# Fitting an antibody Fv to ferrous iron transport protein A

The chemical problem at this site was how to cover a surface that mixes charged side chains, small hydrophobic patches and exposed backbone. Polar groups that give up water need replacement partners, while nonpolar ones need a close fit. The target was bacterial ferrous iron transport protein A, and the binder was an antibody Fv.

Target sequence: MGGPKTIALSSLSAGQRGVVRELQGGHRFISRLAVLGFTPGAEVLMVRNPGRGPLIVQVRDTRIALGQGEARRIFVSPSADGNRE

Starting heavy and light variable domains: VH: DVQLQESGPSLVKPSQTLSLTCSVTGDSIRYYYWSWIRKFPGNRLEYMGFVNYLGGTLYNPSLKSRISITRDTSKNQYYLDLNSVTTEDTATYYCANGALAYWGQGTLVTVSA VL: DIVLTQSPATLSVTPGNSVSLSCRASQSIYDLLHWYQQKSHESPRLLIKYTSERISGIPSRFSGSGSGTDFTLSINSVETEDFGMYFCQQGFQLPYTFGGGTKLEIK

All structures and binding effects here were inferred by computation, not observed. Numbering runs sequentially along each chain, not by an antibody scheme. Binder residues are labelled heavy or light, and unlabelled ones belong to the target.

In the starting model, the heavy chain met helix residues Val35 and Leu36, the following loop, and the turn around Arg60 and Asp61. The light chain covered Pro54, Ile56 and Arg63. Each candidate was compared with the parent, meaning the best design up to that point.

## Heavy L54R

Heavy L54R, in CDR-H2, was predicted to boost binding. The leucine had packed against Thr39, and the arginine did the same, as its long aliphatic stem allows. The new contact lay nearby, where heavy Asn52 gained a hydrogen bond to the backbone of Ala34. Arginine formed no salt bridge, so the benefit may have come from a small adjustment of the loop against the helix. This candidate became the parent.

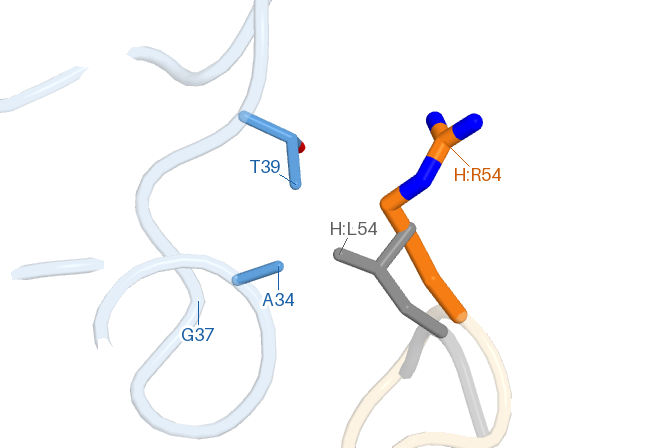
Heavy L54R is shown near Ala34, Gly37 and Thr39, with the old side chain gray, the new one orange and target residues blue. Only one of the repeated predictions is pictured each time, with dashes for its possible hydrogen bonds; some don't hold up in repeat predictions, and the text doesn't count them.

## Heavy Y31D + Y33F + G98R

Computed binding went up with heavy Y31D + Y33F + G98R. In CDR-H1, heavy Asp31 kept the tyrosine's backbone hydrogen bond to Arg60. Heavy Phe33 still packed on Leu36, but lacked the old hydrogen bond to that residue's backbone and the packing on Arg60 and Thr62. In CDR-H3, heavy Gly98 had only grazed Asp61 and Thr62. The arginine hydrogen-bonded to the Leu36 backbone and to Thr62, packed on Thr62, and formed a salt bridge with Asp61.

Elsewhere, heavy Tyr53 gained a hydrogen bond to Thr39 and left Val59, while heavy Tyr32 left Asp61. Light Asp31 switched its salt bridge from Arg48 to Arg63, and light Tyr50 gained a hydrogen bond to the Arg63 backbone. Arginine plausibly took over the polar role of the deleted tyrosine hydroxyl, but this candidate could not apportion credit. All three replacements were carried forward.

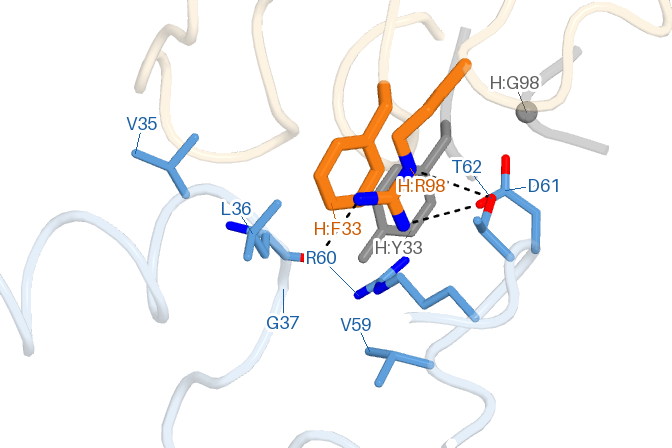
Heavy Y33F and G98R are shown with Val35, Leu36, Gly37 and Val59 through Thr62.

## Light E53Y

Light E53Y left predicted affinity about the same. The CDR-L2 glutamate had formed a salt bridge with Arg63, whereas tyrosine found no steady partner. Heavy Phe33 picked up packing on Arg60. Exposed ion pairs often contribute little because water solvates the separated charges well, which may have applied here. The parent was kept.

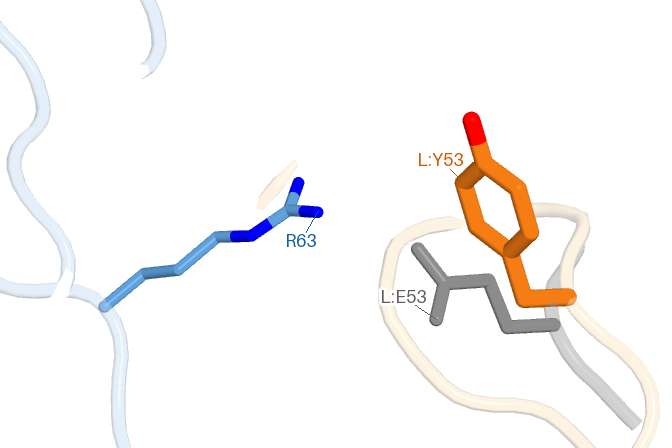
Light E53Y is shown beside Arg63.

## Light Y30R

Predicted binding was essentially unchanged by light Y30R, in CDR-L1. Tyrosine had lain against Arg48, Pro54 and Ile56. Arginine kept the Ile56 packing and hydrogen-bonded to the Pro54 backbone. Light Asp31 moved its salt bridge from Arg63 to Arg48, light Leu32 lost Arg63, and heavy Phe33 gained Arg60. The gains and losses apparently balanced, and the replacement was not adopted.

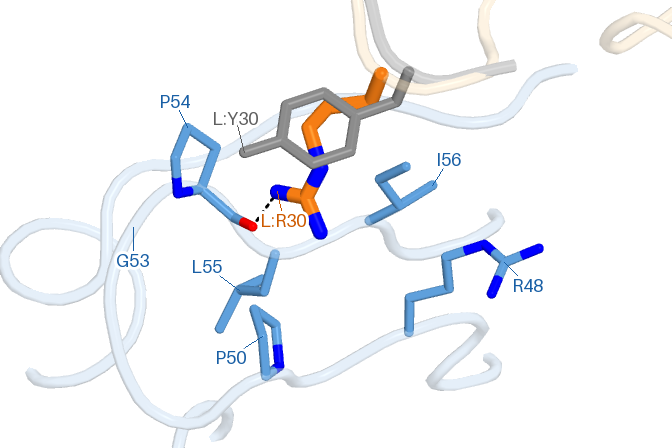
Light Y30R is shown with Arg48, Pro50, Gly53, Pro54, Leu55 and Ile56.

## Light Y30F

Light Y30F also made no appreciable difference to computed binding. Phenylalanine reproduced the tyrosine's packing on Arg48, Pro54 and Ile56, suggesting that the hydroxyl was dispensable. Added packing of heavy Phe33 on Arg60 and heavy Arg98 on Asp61 brought no net benefit. The parent retained its tyrosine.

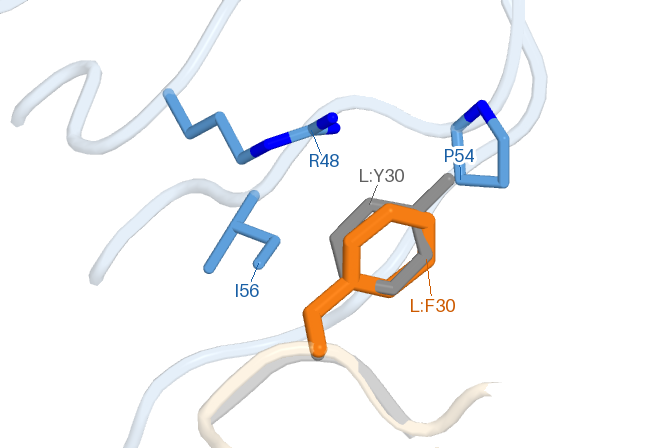
Light Y30F is shown against Arg48, Pro54 and Ile56.

## Light G91Y

With light G91Y, predicted affinity decreased sharply. The CDR-L3 glycine had been in only faint contact with Arg63, and the tyrosine candidate could not be placed reliably on the target. A large ring may have crowded the interface, or the loop may have needed glycine's backbone freedom. Either way, a residue with little direct contact was not necessarily free to change. Glycine stayed.

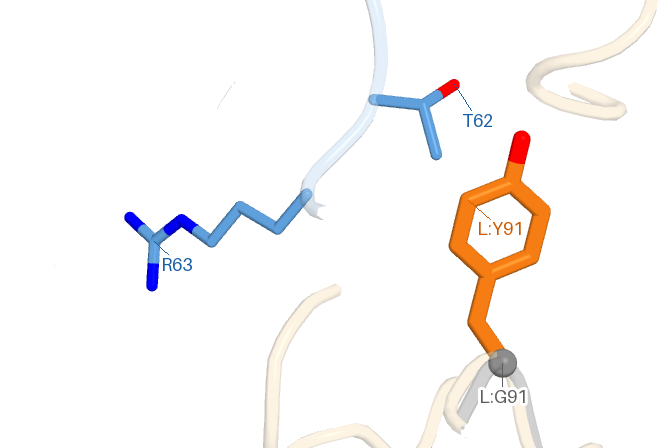
Light G91Y is shown near Thr62 and Arg63, with the variant laid onto the earlier design's pose.

## Heavy D31L + L58V + light Y50I

Predicted binding was far weaker for heavy D31L + L58V + light Y50I. In the parent, heavy Asp31 made a backbone hydrogen bond to Arg60, and heavy Leu58 in CDR-H2 packed on Val35. Light Tyr50 in CDR-L2 both packed on Arg63 and hydrogen-bonded to its backbone.

The candidate gave no trustworthy binding geometry, so its contacts could not be read. Removing a negative charge, shortening a hydrophobic side chain or losing the phenol ring could each have contributed. None of the three was kept.

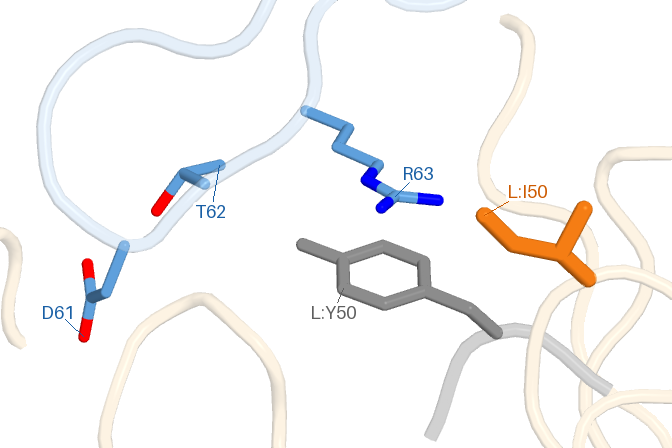
Light Y50I is shown near Asp61, Thr62 and Arg63.

## Light F92I

Computed binding held roughly steady after light F92I. The CDR-L3 phenylalanine had spanned Pro54 and Ala65, while the smaller isoleucine reached only Ala65. Light Asp31 and light Leu32 lost their Arg63 contacts, and heavy Phe33 again gained Arg60. A ring against the proline therefore seemed optional, but the parent remained in place.

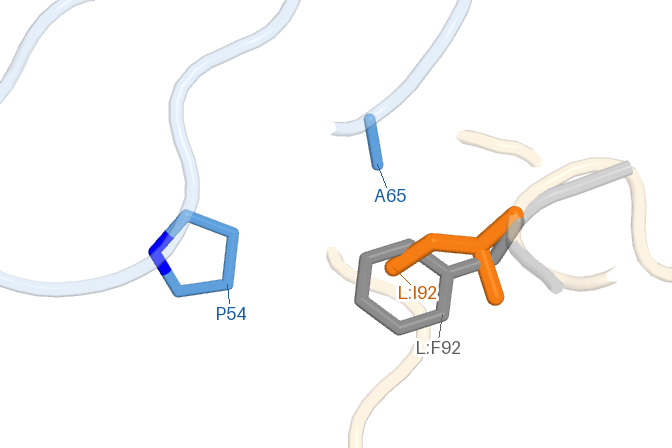
Light F92I is shown with Pro54 and Ala65.

## Heavy Y53E + G56I + light Y50W

The combination heavy Y53E + G56I + light Y50W was predicted to diminish binding. In CDR-H2, heavy Tyr53 had hydrogen-bonded to Thr39 and packed on Arg60, but glutamate merely brushed Thr39. Heavy Ile56 packed on Val35, which the glycine had scarcely reached. Light Trp50 preserved packing on Arg63 without the tyrosine's hydrogen bond to its backbone. Heavy Arg98 also lost its salt bridge with Asp61.

The polar losses may have outweighed the extra hydrophobic contact, although no single replacement could be blamed. The set was discarded.

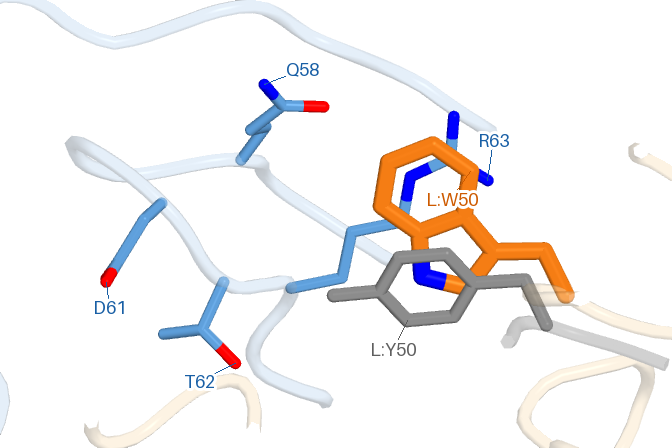
Light Y50W is shown with Gln58, Asp61, Thr62 and Arg63.

## Heavy R98H

Computed binding went down when heavy R98H was introduced. Histidine still packed on Thr62, but the arginine's hydrogen bonds to Thr62 and the Leu36 backbone were gone, as was the Asp61 salt bridge. Light Tyr30 also lost Ile56, light Asp31 lost its Arg63 salt bridge, and light Tyr50 lost its hydrogen bond to the Arg63 backbone.

Histidine is shorter and mostly uncharged at neutral pH, so it probably could not link helix and turn as the guanidinium group had. This single replacement supported a real role for heavy Arg98 in the model, and arginine was retained.

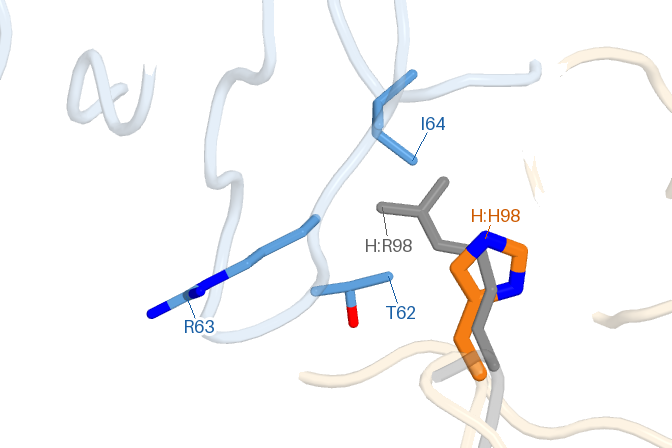
Heavy R98H is shown near Thr62, Arg63 and Ile64, with the old binder laid onto the new pose.

## Light Y50R

Light Y50R caused a large decrease in predicted affinity. It removed the tyrosine that packed on Arg63 and bonded to its backbone, and no dependable pose emerged. Putting a positive charge beside Arg63 may have been repulsive. The isoleucine and tryptophan candidates had also fared poorly without adding charge here, consistent with a preference for tyrosine itself, though both carried other replacements. The parent was unchanged.

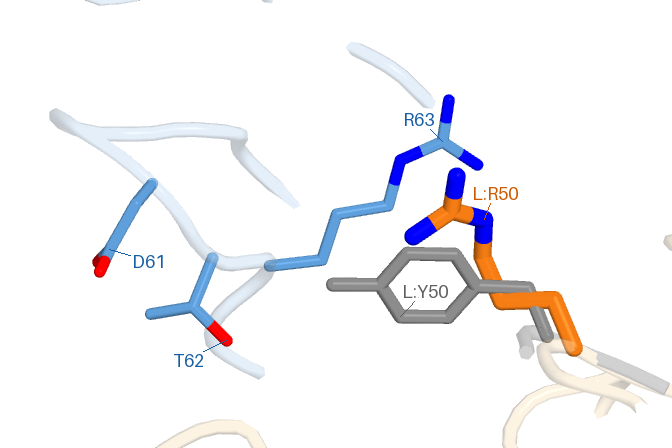
Light Y50R is shown near Asp61, Thr62 and Arg63.

## Heavy Y53D

Predicted affinity increased with heavy Y53D. Aspartate gave up the tyrosine's hydrogen bond to Thr39, kept the packing on Arg60, and added a salt bridge with that arginine. Heavy Phe33 gained packing on Gly37 and Arg60, and heavy Phe50 on Leu36.

A short acidic side chain apparently paired with Arg60 while letting nearby rings settle closer. Glutamate had not made this salt bridge, so reach may have mattered as well as charge, although its accompanying replacements clouded the comparison. This candidate became the new parent.

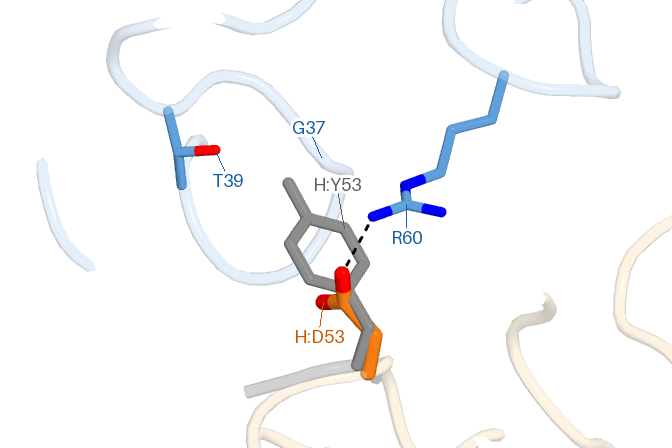
Heavy Y53D is shown with Gly37, Thr39 and Arg60.

## Light E53I

Light E53I had no clear effect on predicted binding. The glutamate's salt bridge with Arg63 gave way to a glancing contact from isoleucine. As with tyrosine at this position, the ion pair appeared expendable. The replacement was not carried forward.

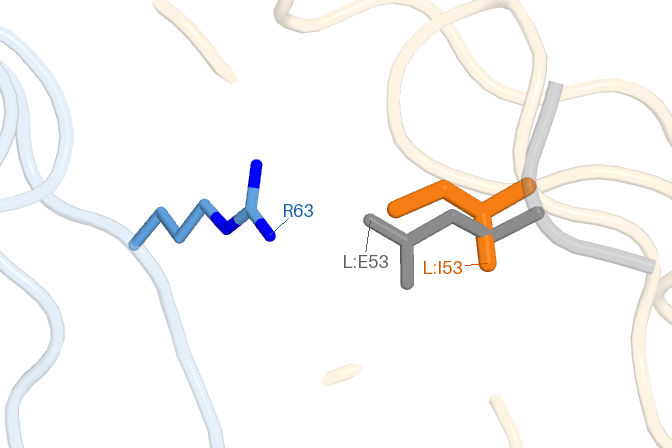
Light E53I is shown beside Arg63.

## Light D31R

Reversing a CDR-L1 charge with light D31R left computed binding about level. Aspartate had paired with Arg63, whereas arginine made no persistent target contact, and light Tyr30 lost its packing on Ile56. The flexible side chain may have escaped repulsion by facing solvent. Aspartate remained in the parent.

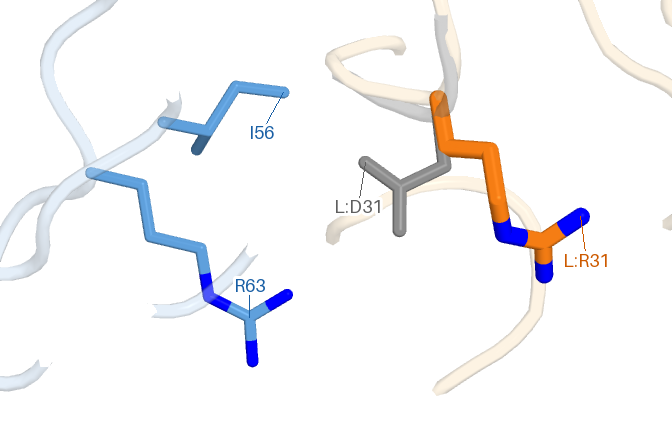
Light D31R is shown with Ile56 and Arg63.

## Heavy N52F

Predicted binding was weaker with heavy N52F. The CDR-H2 asparagine had hydrogen-bonded to the backbones of Ala34 and Val35. Phenylalanine instead packed on both, and on Gly37 and Arg60. Heavy Asp53 lost its Arg60 salt bridge and heavy Phe50 lost Leu36, while light Tyr50 gained a hydrogen bond to Thr62.

Backbone carbonyls at the end of a helix need hydrogen-bond donors, which a phenyl ring cannot supply. Its broader packing probably failed to repay that loss and the disturbance to its neighbours. Asparagine was kept.

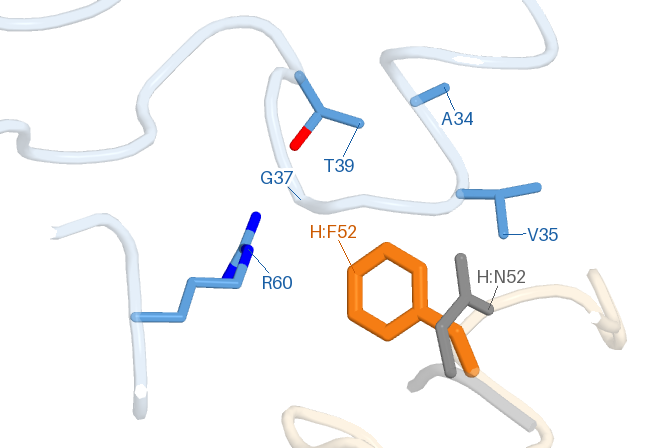
Heavy N52F is shown with Ala34, Val35, Gly37, Thr39 and Arg60.

## The resulting design and the site's preferences

The best design overall carried heavy Y31D + Y33F + Y53D + L54R + G98R, with the light chain unchanged. Its predicted binding was far stronger than that of the starting Fv, and its interface was modelled with confidence.

Final sequences: VH: DVQLQESGPSLVKPSQTLSLTCSVTGDSIRDYFWSWIRKFPGNRLEYMGFVNDRGGTLYNPSLKSRISITRDTSKNQYYLDLNSVTTEDTATYYCANRALAYWGQGTLVTVSA VL: DIVLTQSPATLSVTPGNSVSLSCRASQSIYDLLHWYQQKSHESPRLLIKYTSERISGIPSRFSGSGSGTDFTLSINSVETEDFGMYFCQQGFQLPYTFGGGTKLEIK

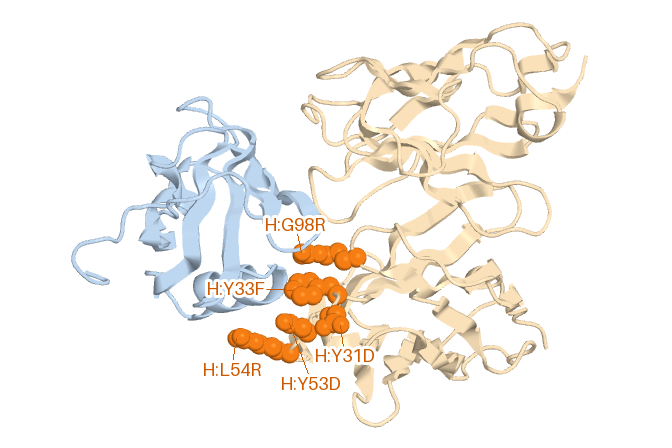
The whole final complex is shown with the target pale blue, the binder pale orange and side chains that differ from the start as orange spheres.

The predictions favored hydrogen-bond donors facing the helix backbone: a compact amide at heavy Asn52 for Ala34 and Val35, and the long heavy Arg98 for Leu36 and, beyond the helix, Thr62. The latter's Asp61 salt bridge was not evident in the final model, where heavy Ala99 packed on Asp61. Arg60 was best matched by a short acid at heavy 53. Heavy Phe33 and Phe50 supplied aromatic packing around Leu36, and arginine was preferred to leucine at heavy 54, beside Thr39.

On the light chain, the predictions favored Tyr50 against Arg63 and glycine at position 91. Light positions 30, 31, 53 and 92 tolerated the replacements tried, and the salt bridges from light 31 and 53 were individually dispensable. The changes to avoid were bulk at light 91, arginine at light 50, histidine at heavy 98, and trading the backbone hydrogen bonds of heavy Asn52 for hydrophobic contact.